Fitting a minibinder to a BFN domain

How can a small protein grip a surface that offers the backbone of β-strands in one place, greasy side chains in another, and acidic residues all around? Every polar group it buries gives up water and needs a new partner. That was the problem posed by this site on a BFN domain-containing protein from Actinomycetes. All the structures and binding effects that follow were predicted by computer, and none was measured.

The target sequence: MISVIPIEVVGMAVPVPGEAPLMLLREPEGARRWLAIMIGYGEAEALVRAREQIAQPRPGTIELLGDVLAAFGQGLAAVELTEVRDGIFYADLVLASGTRVSARPSDAVALGLRQGAPIRVAEEVLDVASVQLEVEQETEGPAADVLDAEAEVARFRAELDGLRPEDFDDL

The starting binder, 70 residues long: HRSDLTIRTRRYRVRSGGDTYEVILFEIRGRGALLFAVRIRVDGEPPPPGSLAIIDFRTDTLRPARLLRQ

Folding the sequences together gives this model.
Amino acid sequence: MISVIPIEVVGMAVPVPGEAPLMLLREPEGARRWLAIMIGYGEAEALVRAREQIAQPRPGTIELLGDVLAAFGQGLAAVELTEVRDGIFYADLVLASGTRVSARPSDAVALGLRQGAPIRVAEEVLDVASVQLEVEQETEGPAADVLDAEAEVARFRAELDGLRPEDFDDL
Amino acid sequence: HRSDLTIRTRRYRVRSGGDTYEVILFEIRGRGALLFAVRIRVDGEPPPPGSLAIIDFRTDTLRPARLLRQ
């Protein structure tokens, strides 16, 4: 018997040092436990596109998946993270018909975000795989609020001109 | 090829555990990649193990964090 509870996509986390991004989710209420699921860069891009609802001239894979479901008269009722085994997370697309289709967590969540479907997690997944994060909350520091943000934007723009495509391509 | 990529860099100074770090986020828009930044302490000491930069979709902010080992 599987009890599922709501979970929210908080965003992504980037290890420092490290390169593999993490999809970051958290219970909205109760114990407010965290899940951090390692994903690839293409999966991270799909999450950003889904969160921003960016339309493209040609559908990407997640958009195409939604179009295929719609063509078969199916709606997405929910996304559920169902299991973790040996560090691998499993998810289902729960269709309006009740049919369940297995998917990578990142793909399922991206589709769910794009379509506004609820995202849920089996409580056993949280029991086994939740992580503790120490997250710094910004306090009422006036210098931290304004000066860092504006200065960092200027520095980021200047640094962009120095990067070359080969600095990013080893995959 | 990769020459058509749009590259954005975001750099933040963030506080975590009493220390200050620089986090540089390279975001590549177009086909194929989102690159993520190297974080260093202001005084040059490397960040502690488990250090993360959280990109919060809800607030569009970058927050430092640390993943605790179990």
């Amino acid at each position: 018997m599987i009890s599922v509870i709501p979970i929210e996509v908080v965003g992504m986390a980037v290890p420092v040092p490290g390169e593999a991004p993490l999809m970051l989710l958290r219970e909205p209420e109760g114990a407010r436990r965290w899940l951090a699921i390692m994903i690839g860069y293409g999966e991270a891009e799909a999450l950003v596109r889904a969160r921003e609802q960016i339309a493209q001239p040609r559908p990407g894979t997640i958009e195409l998946l939604g179009d295929v479901l719609a063509a078969f008269g199916q709606g997405l009722a929910a996304v559920e993270l169902t299991e973790v085994r040996d560090g691998i997370f499993y998810a289902d697309l729960v269709l309006a018909s009740g049919t369940r289709v297995s998917a990578r967590p990142s793909d399922a969540v991206a589709l769910g975000l794009r379509q506004g479907a609820p995202i849920r997690v089996a409580e056993e997944v949280l029991d086994v795989a939740s992580v503790q994060l120490e997250v710094e909350q910004e306090t009422e520091g006036p210098a931290a609020d304004v000066l860092d943000a504006e200065a960092e934007v200027a520095r980021f723009r200047a640094e962009l001109d120095g990067l070359r495509p080969e600095d990013f391509d080893d995959l | 090829h990769r020459s058509d990529l749009t590259i954005r860099t975001r750099r933040y100074r963030v506080r975590s555990g009493g220390d200050t770090y620089e986090v540089i986020l390279f975001e590549i828009r177009g086909r194929g990649a989102l690159l993520f930044a190297v974080r260093i302490r202001v005084d040059g000491e490397p960040p502690p193990p488990g250090s993360l930069a959280i990109i919060d979709f809800r607030t569009d902010t970058l927050r430092p964090a640390r993943l605790l080992r179990q």

Each candidate was made by mutating the baseline, the best binder up to that point, and was compared with it.

The first candidate carried R11→K + A53→N + R66→Q. Binder R11 grazed target E152, while A53 and R66 formed backbone hydrogen bonds with target V14 and E134. Predicted affinity fell sharply, and the baseline stayed. The model could not place this binder reliably. Strand pairing may have suffered, but no single mutation could be blamed.

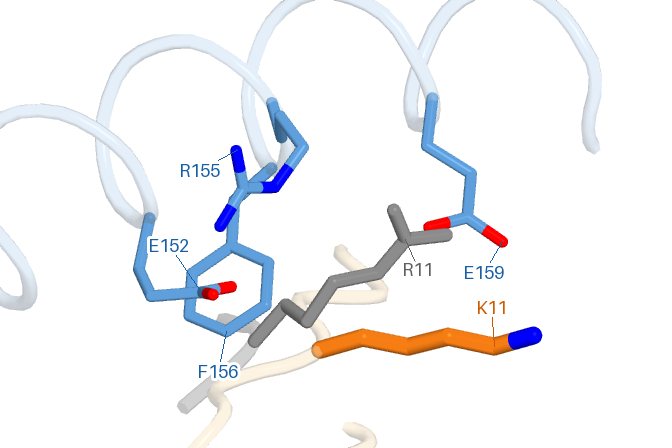
R11→K near target E152, R155 and F156, with the old side chain gray, the new one orange and target residues blue, as in every close-up. In every panel, a dashed line is a polar contact in that particular model; the description keeps to bonds found in a majority of the models.

Next came R11→K + A53→G, again altering the light touch on target E152 and the residue paired with target V14. It underperformed in silico and was dropped, also without a trustworthy pose. Glycine tends to destabilize strands, though the lysine common to both candidates was equally suspect.

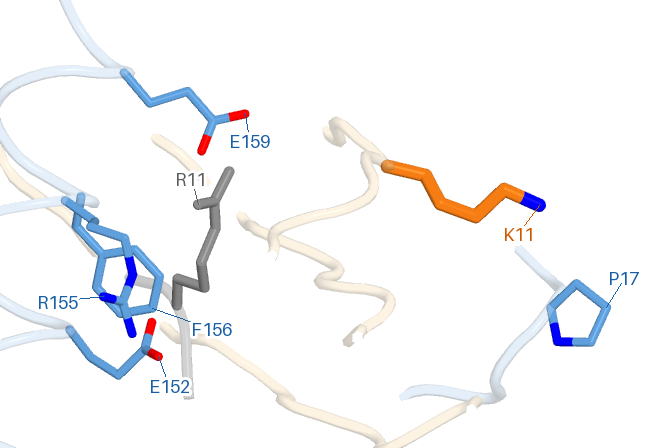
R11→K with target P17, E152, R155, F156 and E159.

In F26→H + V38→A, the phenylalanine had no lasting target contact and the valine only brushed target V16. Predicted affinity rose, and this became the baseline. H26 lay against target F156, A38 met target V14, and binder Y21 gained a hydrogen bond to target E136. Smaller side chains may have let the surfaces settle together, although two contacts elsewhere were lost.

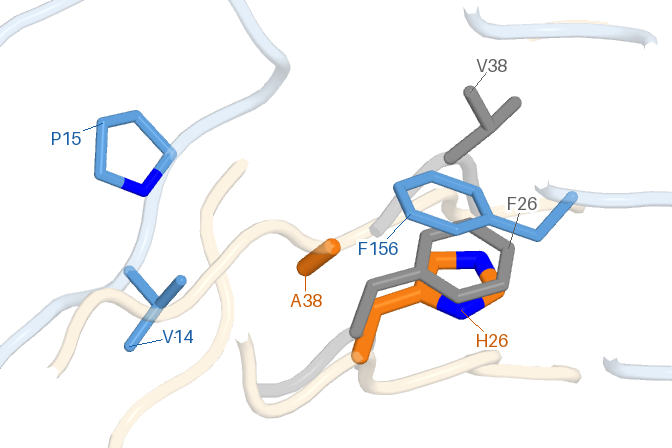
F26→H + V38→A with target V14, P15 and F156.

A38→V + L68→Q followed. A38 rested on target V14, and L68 paired with the backbone of target Q132 while touching Q132 and E134. Predicted affinity hardly moved, so neither was kept. V38 reached target V14 and P15, and Q68 retained the pairing and hydrogen-bonded to E134. The tolerated return of valine hinted that H26 had driven the previous gain, but the glutamine clouded that comparison.

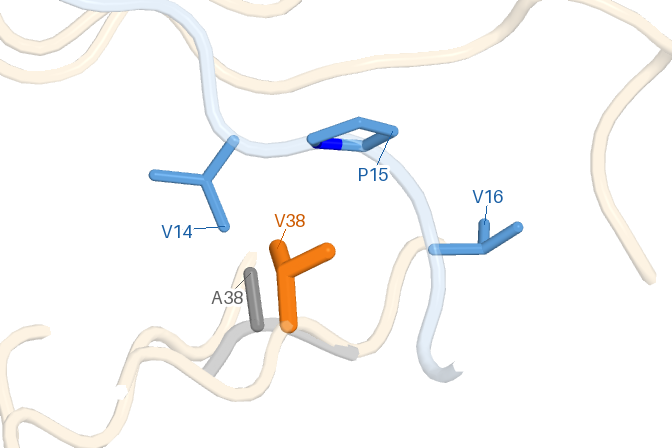
A38→V with target V14, P15 and V16.

The next candidate was G30→I + L52→V + L62→V. Of these, only L52 had a persistent contact, with target A13. The result was more likely to bind, by the model, and all three were carried forward. I30 reached target F168, V52 touched target A13 and P15, and V62 still had no steady partner. Added hydrophobic contact could have helped, as could the preference of β-branched residues for strands.

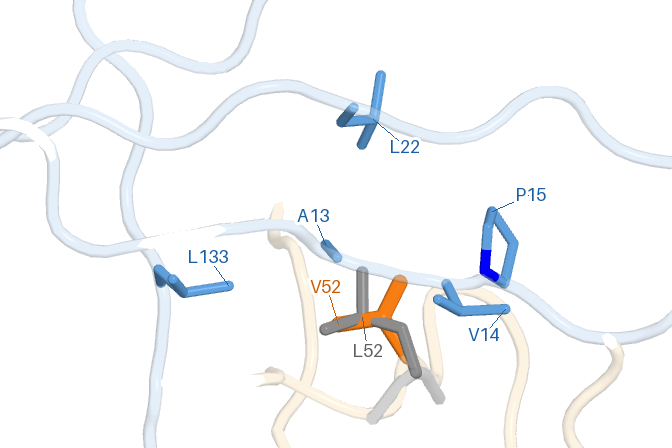
L52→V with target A13, V14, P15, L22 and L133.

I24→T changed a binder residue with no consistent target contact. It outperformed the baseline in silico and replaced it. T24 only skimmed target E152, but binder S51 now formed a backbone hydrogen bond with target V16, and I40 leaned on V16 too. The gain belonged to this mutation, though its own slight contact hardly explained it, so the effect was perhaps indirect.

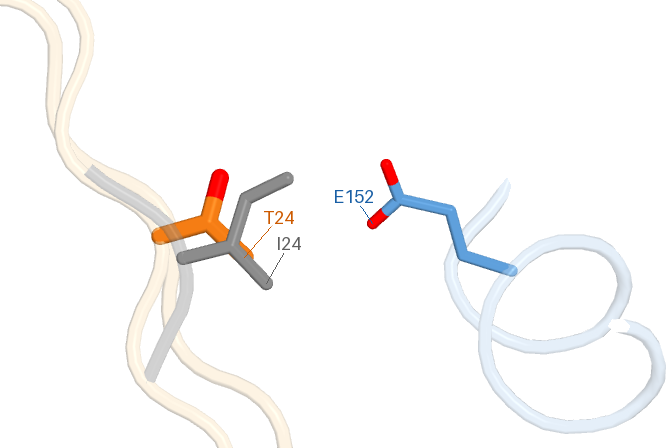
I24→T beside target E152.

A65→E replaced a methyl group nestled against target L133 and V135. Predicted affinity dropped steeply, and alanine stayed. No dependable pose emerged. Most likely, a longer, charged side chain could find neither room nor water against those hydrophobic residues.

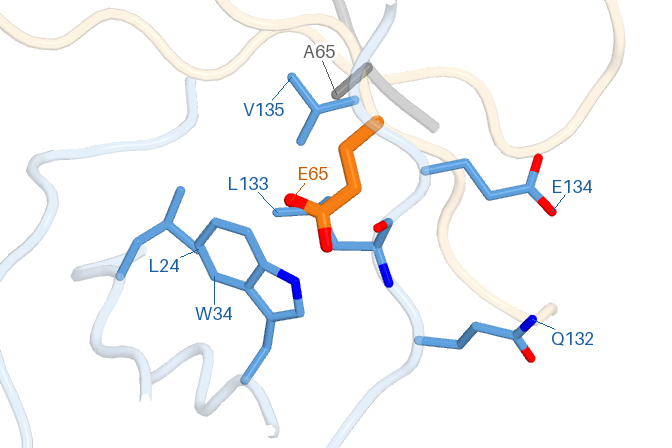
A65→E with target L24, W34 and Q132 through V135.

F57→L altered a loop residue whose ring lay among target V9 through M12, L47, V48 and R51, and whose backbone hydrogen-bonded to V10 and R51. The candidate performed about as well in silico and was not adopted. Leucine kept the V10 bond and touched target G11, M12, L47 and R51. Apparently a sizeable aliphatic group could stand in for the ring.

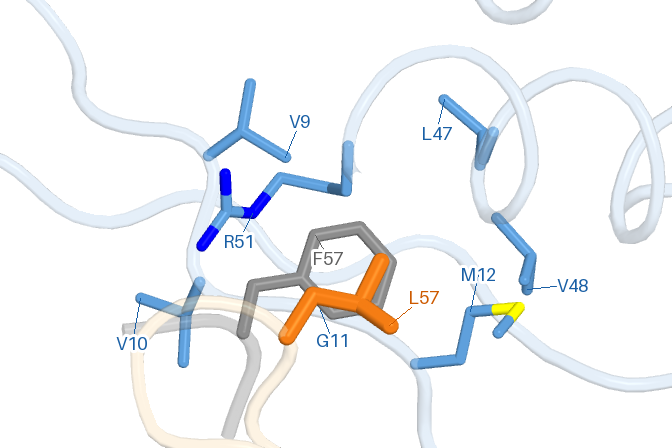
F57→L with target V9 through M12, L47, V48 and R51.

In L5→E, the leucine had touched target L160 and made a backbone hydrogen bond to target R157. Predicted affinity was essentially unchanged, and so was the baseline. E5 merely grazed R157, while binder R29 gained a salt bridge to target E45. Either the lost contacts mattered little or gains elsewhere offset them.

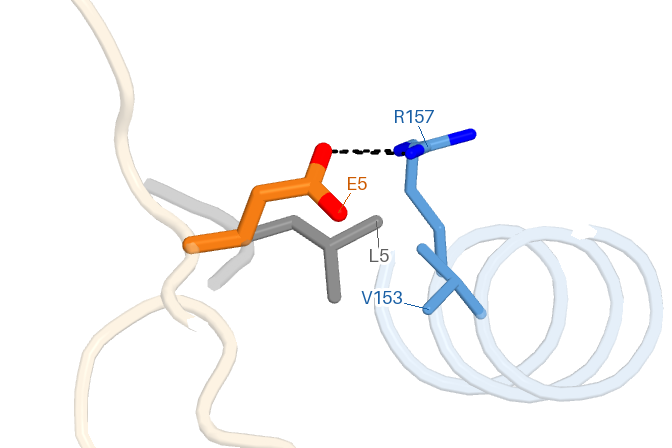
L5→E with target V153 and R157.

L34→Q + F57→L combined the leucine in the target's V10 to R51 pocket with a change at L34, which rested on target E45. The pair badly underperformed in silico and was discarded. Q34 still touched E45 and added a backbone hydrogen bond to it, L57 held the V10 pairing, and the binder's contacts with target V16 through I40 and S51 vanished. Since F57→L alone had been neutral, suspicion fell on the polar glutamine, by itself or in combination.

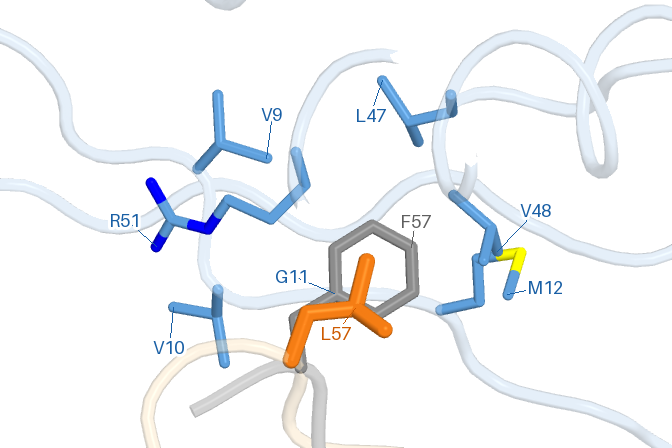
F57→L, here in the double mutant, with target V9 through M12, L47, V48 and R51.

Then came L35→E + F36→L. L35 contacted target Y41, F168 and L171, and F36 contacted target M12, V14 and Y41. By the model, binding was about equally likely, and the baseline stood. E35 scarcely reached Y41, while L36 kept V14 and Y41 and formed a backbone hydrogen bond to the latter. The renewed salt bridge from binder R29 to target E45 may have helped cover the losses.

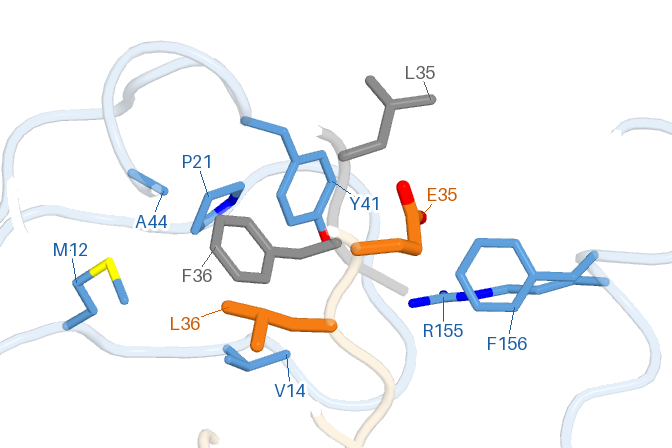
L35→E + F36→L with target M12, V14, P21, Y41, A44, R155 and F156.

R2→N + D60→E + L67→I changed the salt-bridge partners of target D161 and R51, respectively, and a leucine lying on target V131 and L133. Predicted affinity fell, and the set was rejected. Both bridges disappeared, and I67 touched only L133. Any of these losses might have been responsible. Glutamate preserved the charge at position 60 but not the bridge, suggesting that geometry mattered too.

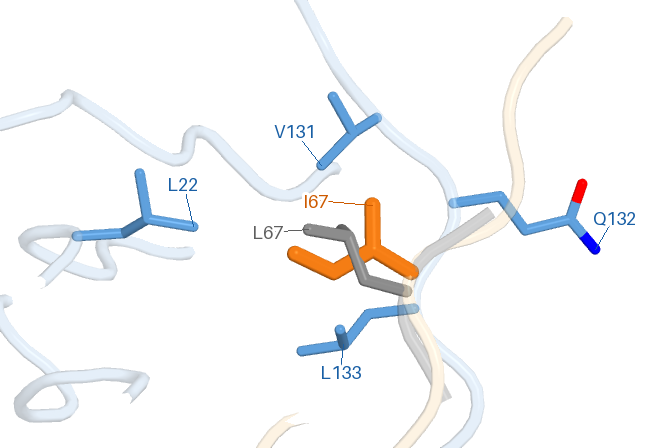
L67→I with target L22, V131, Q132 and L133.

In E22→K + L25→G + A37→G, L25 had rested on target V14, while E22 lightly touched target L147 and A37 brushed target V14 and F156. This candidate was far less likely to bind, by the model, and was set aside. None of the new residues held a contact, and the pose shifted, bringing binder D60 near the like charge of target E52. Two glycines plausibly weakened the sheet and its packing, though the charge reversal could have contributed.

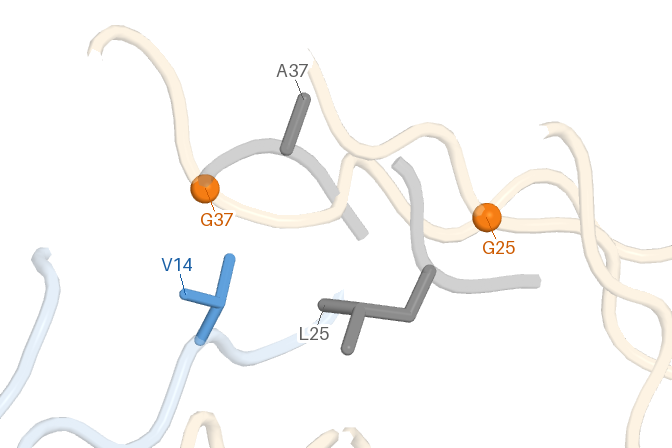
L25→G + A37→G near target V14.

F57→T + Q70→K altered the pocket-filling phenylalanine and a terminal glutamine that hydrogen-bonded to the backbone of target S130. Predicted affinity plunged, and neither was retained. T57 touched target V48 and hydrogen-bonded to target E52 but lost the V10 pairing, and K70 made only glancing contacts. Threonine was probably too small and polar for a pocket that had accepted leucine, although the lysine was never tested alone.

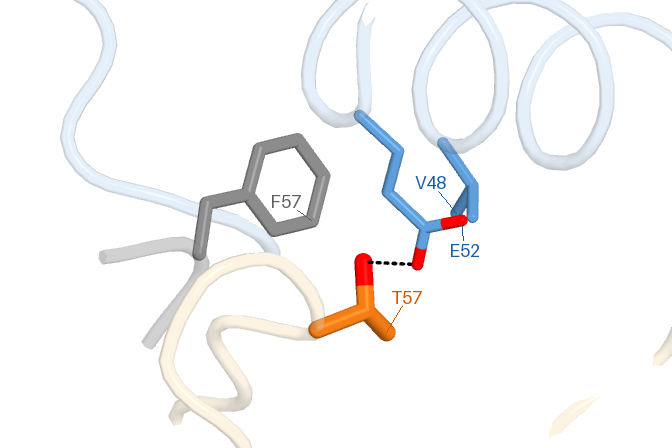
F57→T with target V48 and E52.

L34→F + I55→L changed the leucine on target E45 and an isoleucine paired with the backbone of target M12. It outperformed the baseline in silico and took its place. F34 spread across target Y41, A44 and E45, L55 kept the pairing, and binder R29 bridged to E45. Broader nonpolar coverage of this helix would fit the earlier glutamine result, but L55 might have shared the credit.

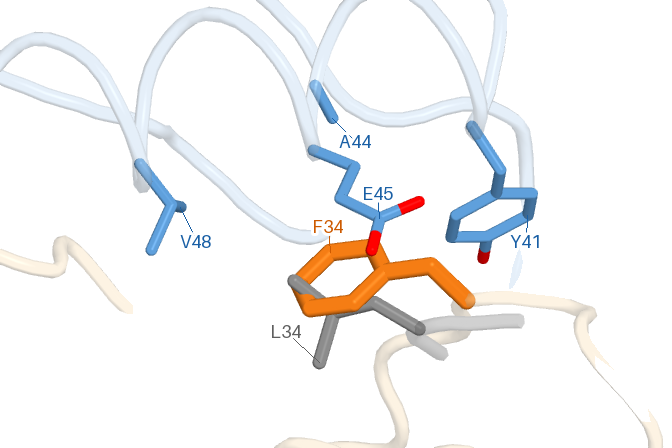
L34→F with target Y41, A44, E45 and V48.

That candidate was the best overall, with a confidently modelled interface and predicted affinity far above the start. It carried I24→T + F26→H + G30→I + L34→F + V38→A + L52→V + I55→L + L62→V.

Its sequence: HRSDLTIRTRRYRVRSGGDTYEVTLHEIRIRGAFLFAARIRVDGEPPPPGSVAILDFRTDTVRPARLLRQ

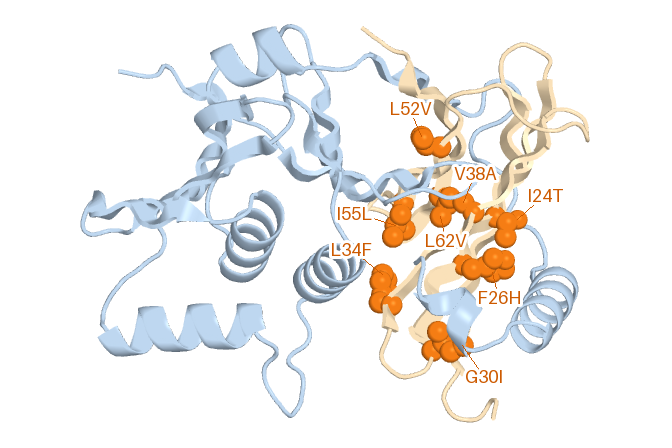
The final complex, with the target pale blue, the binder pale orange and side chains that differ from the start as orange spheres.

What, then, did this target want? The predictions favored extended backbone pairing: binder 51, 53, 55 and 57 with target V16, V14, M12 and V10, and binder 64, 66 and 68 with target E136, E134 and Q132. Binder 11, 13 and 15 also paired with the target's acidic loop, where R15 made salt bridges.

Among binder side chains, the predictions favored alanine over glutamate at 65, facing target L133 and V135, and a large hydrophobe at 57, either phenylalanine or leucine. The gains brought in an aromatic at 34, histidine at 26 against target F156, and strand-friendly residues at 24, 30 and 52, though only T24 was tested alone. Positions 5, 35 and 68 appeared to accept polar groups. The changes to avoid, with the caveat that they came in combinations, were new glycines in the strands, small or polar replacements at 57, glutamine at 34, and loss of the salt bridges from binder R2 and D60.